# Nanobody variants against a dATP/dGTP diphosphohydrolase N-terminal domain-containing protein

A surface crowded with carboxylates is hard to bind, because each one that gets buried must trade water for a suitable partner. This site on a dATP/dGTP diphosphohydrolase N-terminal domain-containing protein posed that problem, with acidic residues spread over helices and loops among aromatic rings, aliphatic groups and lysines. All structures and binding outcomes here were computed, and none was measured experimentally.

Target sequence: MIRDSGDRQVFETGAVRDISAGKGRCDLMPLGVAAETMNGDEVLGCLAQYQENGDEVHLFNALITFMGDNYDTVEDAFLDLSVHFEEGAEKYGMGNWNGLPDWTFLSSAVRHYLKFKKGMADENHERAFMWNIVCLIAVLG

Starting nanobody (VHH): QLQLVESGGGLVQAGGSMRLSCAASRNDDFFEMGWHRQAPGKQRELVAKIRRTKPRYADSVKGRFTISRDNTKNTVYLQMNSLKVEDTAVYYCAAGYLGAFDYYWGQGTQVTVSS

Predicted complex (target, then binder):
Amino acid sequence: MIRDSGDRQVFETGAVRDISAGKGRCDLMPLGVAAETMNGDEVLGCLAQYQENGDEVHLFNALITFMGDNYDTVEDAFLDLSVHFEEGAEKYGMGNWNGLPDWTFLSSAVRHYLKFKKGMADENHERAFMWNIVCLIAVLG
Amino acid sequence: QLQLVESGGGLVQAGGSMRLSCAASRNDDFFEMGWHRQAPGKQRELVAKIRRTKPRYADSVKGRFTISRDNTKNTVYLQMNSLKVEDTAVYYCAAGYLGAFDYYWGQGTQVTVSS
Repeated sequence: MIRDSGDRQVFETGAVRDISAGKGRCDLMPLGVAAETMNGDEVLGCLAQYQENGDEVHLFNALITFMGDNYDTVEDAFLDLSVHFEEGAEKYGMGNWNGLPDWTFLSSAVRHYLKFKKGMADENHERAFMWNIVCLIAVLG
Repeated sequence: QLQLVESGGGLVQAGGSMRLSCAASRNDDFFEMGWHRQAPGKQRELVAKIRRTKPRYADSVKGRFTISRDNTKNTVYLQMNSLKVEDTAVYYCAAGYLGAFDYYWGQGTQVTVSS
């Protein structure tokens, strides 16, 4: 379930996203320090490598690592993820994510990953993490 | 109407063990089943969940709690060892279908760990 603050942030492309103010800019903090502080967390480590050099291979590695840790198969992970795309289309319109800037995906992915690691159940942070990484990969291509 | 019924809660001394059970009222093919808990004044948090073969645990319970699932009885179990006072909470069973928006939830069972 995607949380909805009711407030929207509109970008130059016309794409919209829930307002990010007050949520923290997780894309601005040094993710390598976060990964090391979390005992060398592999997913955050991959995202730190992406943050450092911009190479999307690190996003694939983060995604594959996350899926392998949490799903029996990649197919199950994508089927579960599809619910998030359906909710996004209903909330914002089909294909809205194509117009969002790349920093919004990274920030949200890290935020959802941290909430997932805390065991928070207020929304489906697994789907939200994967959605942001998949969308980031897609907009970079 | 699908119902999830928890059992096995109660009072236990710190350091002790307890096993929770949750049975679904229908023999459905759930993608995942699991346990969440809510202590007074806190938000509901994941404790453990299991898909067909992949368990996942909150960091606070790793090594102490074990989740298991009996698909023939559509039942999920939580074995809780080395219990601590901070494990005191209402424990809720959850079950979800693959690709579903929401979980089905049980009514909860109280677990109280005394010092």

Numbering runs sequentially along each chain rather than by an antibody scheme. Each trial was compared with the parent sequence, meaning the best design up to that point.

## 1. R56K

In the binder's CDR2, R56 lay against target F116 and hydrogen-bonded to its backbone. R56K ranked worse and was dropped. The variant could not be placed reliably, so contacts did not explain the result, though lysine lacks arginine's flat face for meeting a ring.

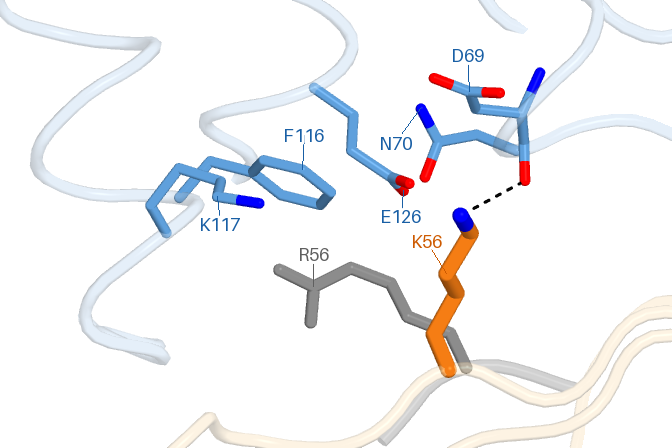
R56K is shown with the old side chain in gray, the new one in orange, and target D69, N70, F116, K117 and E126 in blue. Throughout, dashed lines are the polar contacts of just the one model drawn; the text counts only contacts that most of the models share.

## 2. R56F

R56F put an aromatic ring in place of the same arginine beside target F116. Predicted binding improved, and the change entered the parent sequence. F56 kept the packing without the hydrogen bond, while binder R51 gained a salt bridge to target D80. Contact between rings may have outweighed the lost polar interaction.

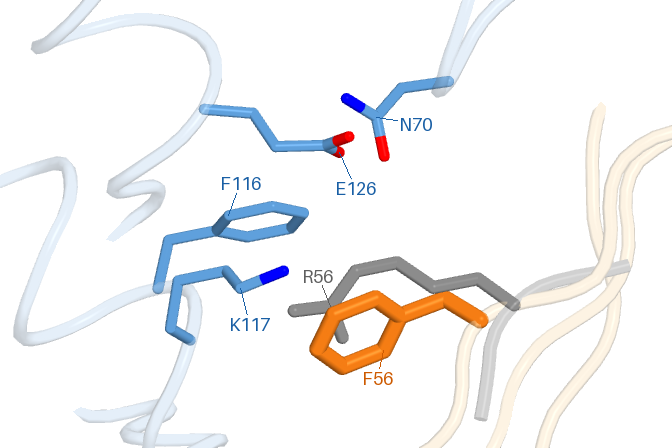
R56F is shown with target N70, F116, K117 and E126.

## 3. K54S

K54S shortened a CDR2 lysine that hydrogen-bonded to the backbone of target G68 and ran along N70, Y71 and D72. The change was expected to reduce affinity greatly, so K54 stayed. No dependable model emerged, but serine was probably too short to span that stretch.

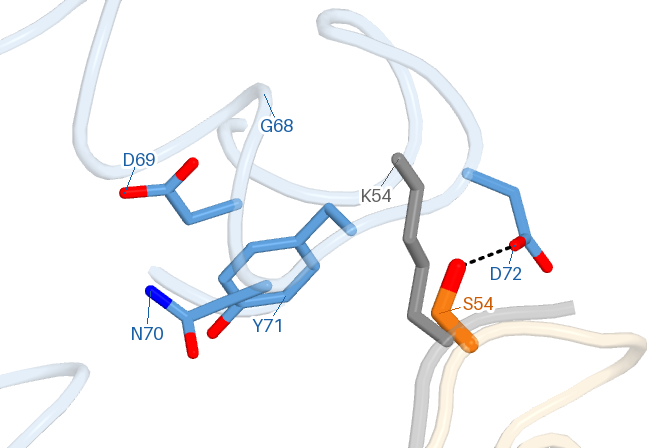
K54S appears beside target G68, D69, N70, Y71 and D72.

## 4. R51M

Binder R51, in CDR2, formed salt bridges with target D80 and E126, hydrogen-bonded to the N70 backbone and rested on Y71. R51M ranked far worse and was rejected. Its binding geometry was uncertain, although methionine's lack of charge and side-chain hydrogen-bond donors offered a likely cause.

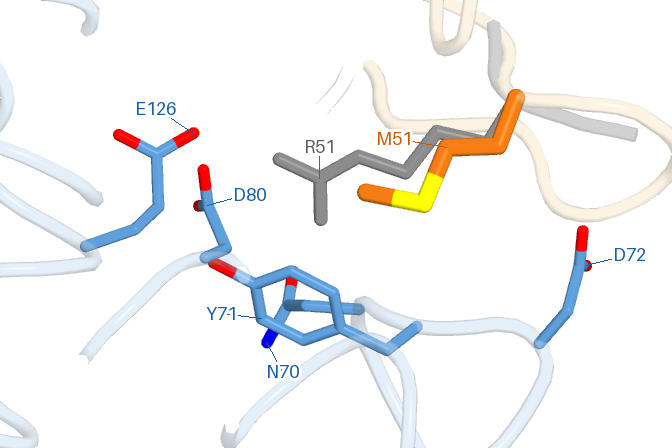
R51M is drawn with target N70, Y71, D72, D80 and E126.

## 5. F31R

F31R introduced a positive charge in CDR1, where phenylalanine had contacted target Y71 and D76. Predicted binding was sharply reduced, and the parent sequence stood. The complex could not be modelled with confidence. Despite the nearby acids, a long, charged side chain may have been hard to accommodate.

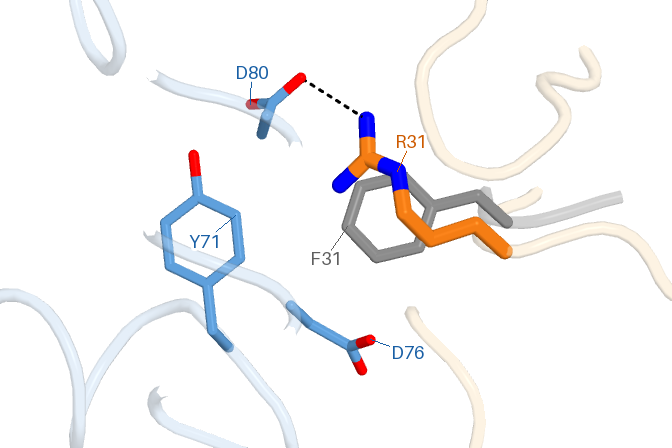
F31R is shown with target Y71, D76 and D80.

## 6. L98Y

In CDR3, binder L98 sat against D76, L79 and D80 on a target helix. L98Y ranked worse and was not kept. Tyrosine retained only the L79 contact, while binder F31 picked up D80. The larger, rigid ring probably fitted this helical surface less well.

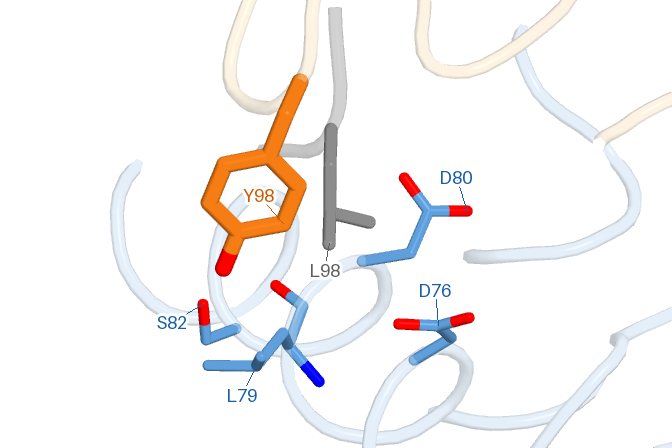
L98Y appears with target D76, L79, D80 and S82.

## 7. A100Y

A100Y enlarged a CDR3 residue whose backbone hydrogen-bonded to target R127. With predicted binding reduced, alanine was retained. The hydrogen bond disappeared and Y100 only grazed target V83, although binder F31 gained contact with D80. The added bulk may have shifted the loop for little packing in return.

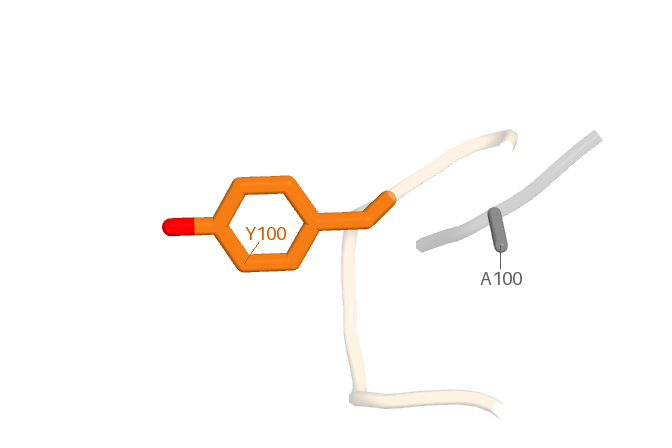
A100Y is shown alone, with no target residue near enough to draw.

## 8. F56M

F56M exchanged the binder ring lying on target F116 for a flexible thioether. The variant ranked worse and was set aside. Methionine still reached F116, so the contact partner alone did not explain the difference. A flat, rigid ring may simply have matched it better.

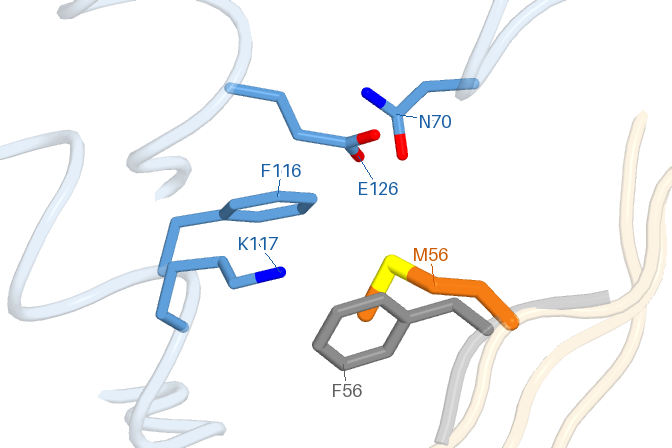
F56M is drawn with target N70, F116, K117 and E126.

## 9. L98R

L98R placed a cation where the binder's leucine met target D76, L79 and D80. A large reduction in affinity was predicted, and L98 remained. No trustworthy arrangement was obtained. Any attraction to the aspartates apparently failed to make up for leucine's compact, nonpolar fit.

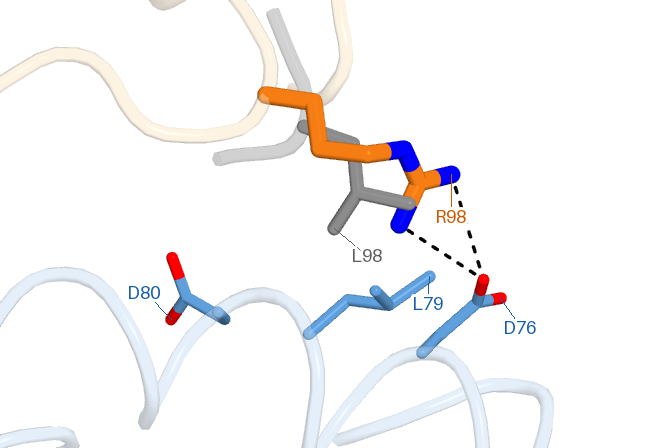
L98R is shown beside target D76, L79 and D80.

## 10. T53R

Binder T53, in CDR2, hydrogen-bonded to target D72 through both backbone and side chain. T53R was expected to reduce affinity and was not adopted. Arginine formed a salt bridge with D72 instead, and binder R51 gained a hydrogen bond to target Y71, but binder R52 lost its backbone bond to D72. The ion pair was probably worth less than the close network it displaced.

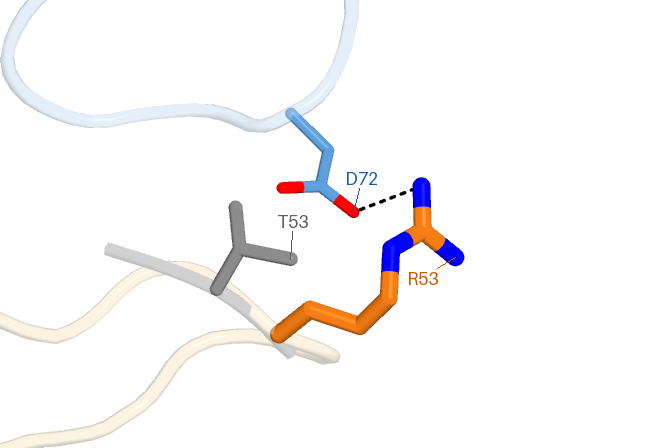
T53R appears with target D72.

## 11. F56L

F56L substituted a branched aliphatic group for the binder phenylalanine touching target F116. Predicted binding was reduced, leaving F56 in place. Leucine still contacted F116, but the backbone hydrogen bond between binder framework L46 and target G119 was lost. Together with the methionine result, this suggested that ring shape mattered beyond hydrophobicity.

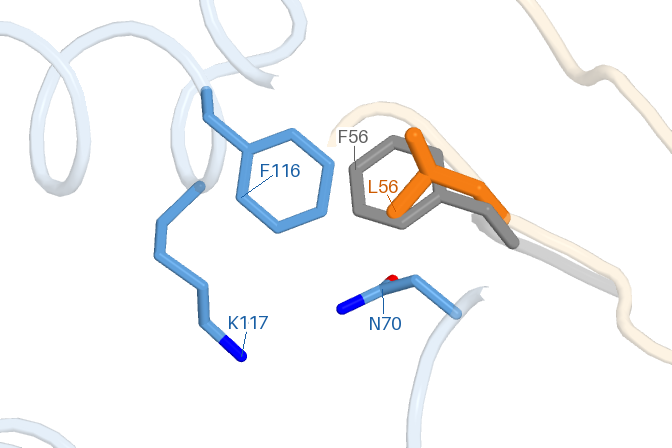
F56L is drawn with target N70, F116 and K117.

## 12. L98G

L98G removed the binder side chain that covered target D76, L79 and D80. It ranked far worse and was discarded. The model gave no reliable contacts, but glycine would be expected to leave that patch uncovered and loosen CDR3.

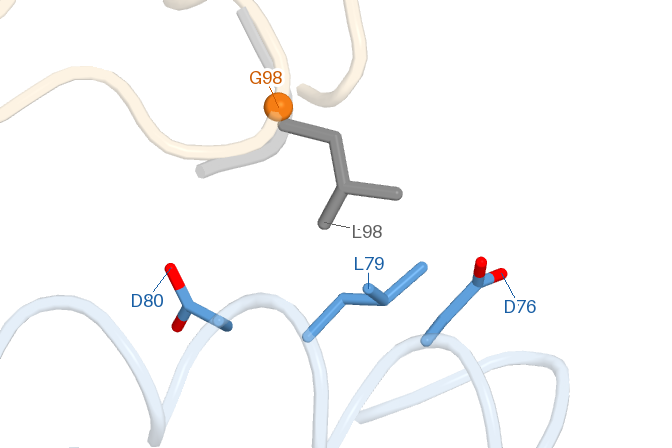
L98G is shown with target D76, L79 and D80.

## 13. F31N

F31N replaced the CDR1 ring resting on target Y71 and D76 with a small, neutral amide. This variant ranked better and became the parent sequence. N31 only brushed D76, and binder R52 gained packing against target D72. Meanwhile, binder L98 lost contact with target D80, and binder F101 with target E86. These contacts did not clearly explain the gain. Given the arginine result, a smaller residue here may have let neighbouring CDR2 settle more comfortably.

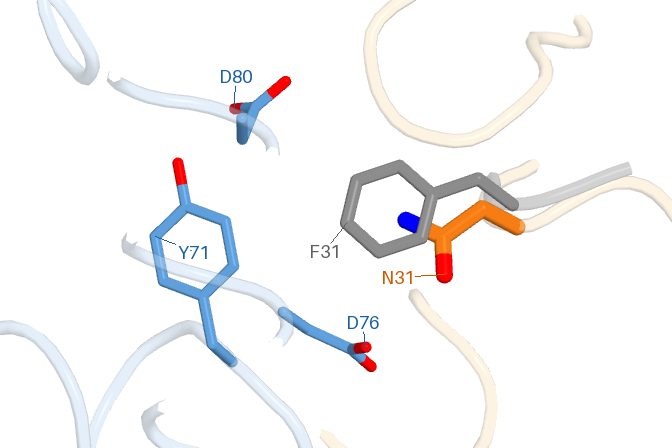
F31N appears beside target Y71, D76 and D80.

## 14. R51N

In the updated parent sequence, binder R51 paired with target D80 and E126, hydrogen-bonded to Y71 and the N70 backbone, and leaned on Y71. R51N strongly reduced predicted binding, so arginine was kept. The variant's placement was unresolved. Since neither methionine nor a polar amide could substitute, the position probably needed charge as well as reach.

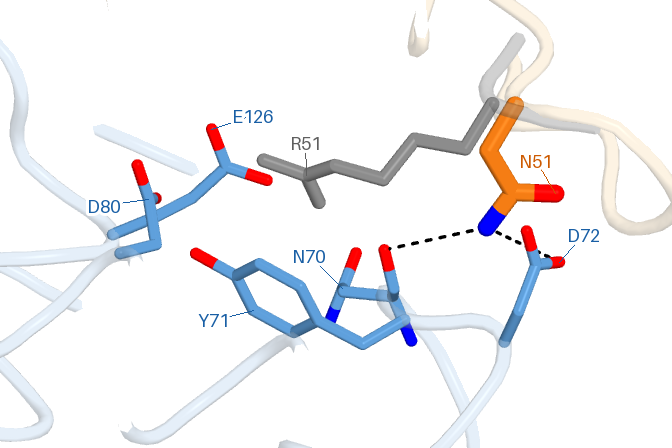
R51N is drawn with target N70, Y71, D72, D80 and E126.

## 15. K49R

K49R conserved the charge of a CDR2 lysine that formed a salt bridge with target E126. The change was expected to enhance affinity and was carried forward. R49 preserved the bridge and added a hydrogen bond to target N70, probably because its broader guanidinium group could serve both partners.

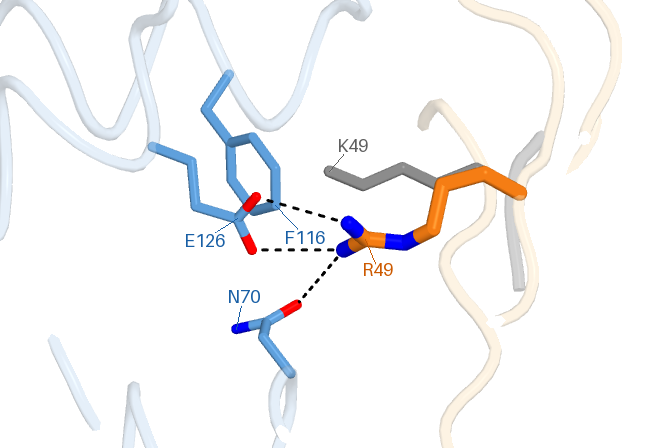
K49R is shown with target N70, F116 and E126.

## The resulting design

The best design, F31N+K49R+R56F, ranked far better than the start, and its interface was predicted with confidence.

Final sequence: QLQLVESGGGLVQAGGSMRLSCAASRNDDFNEMGWHRQAPGKQRELVARIRRTKPFYADSVKGRFTISRDNTKNTVYLQMNSLKVEDTAVYYCAAGYLGAFDYYWGQGTQVTVSS

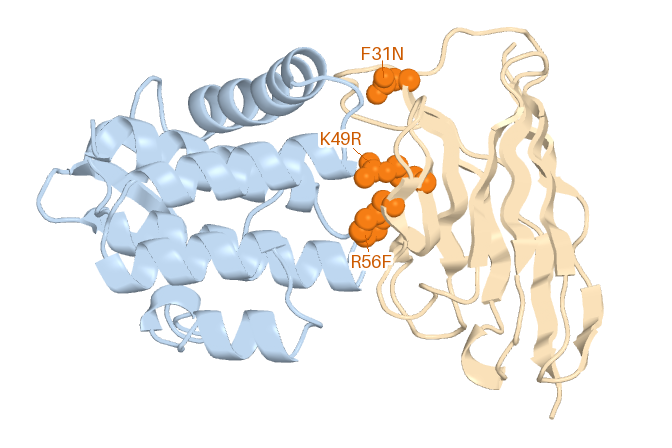
The final complex is shown with the target in pale blue, the binder in pale orange, and the side chains changed by F31N+K49R+R56F as orange spheres.

## What this target wants from a binder

The predictions favored a CDR2 with long, basic side chains at particular positions: R51 between target D80 and E126, R49 at E126 and N70, and K54 reaching the G68 backbone. Beside these, they favored the short hydroxyl side chain of binder T53, which held target D72 together with the binder backbone, and an aromatic ring at binder position 56 against target F116.

In CDR3, the preferred residues were a medium-sized, nonpolar L98 on the target helix and a small A100 whose backbone could reach target R127. In CDR1, a small, neutral amide ranked best at position 31. The final model also placed binder F101 on target V83 and E87, and paired the backbones of framework L46 and D59 with target G119 and K117, respectively, although these binder positions were never varied.

The predictions disfavored neutral replacements for binder R51 or K54, nonaromatic residues at 56, glycine at 98 and tyrosine at 98 or 100. Adding positive charge merely because an acid lay nearby was also unhelpful, as arginine at binder positions 31, 53 and 98 reduced predicted binding in each case.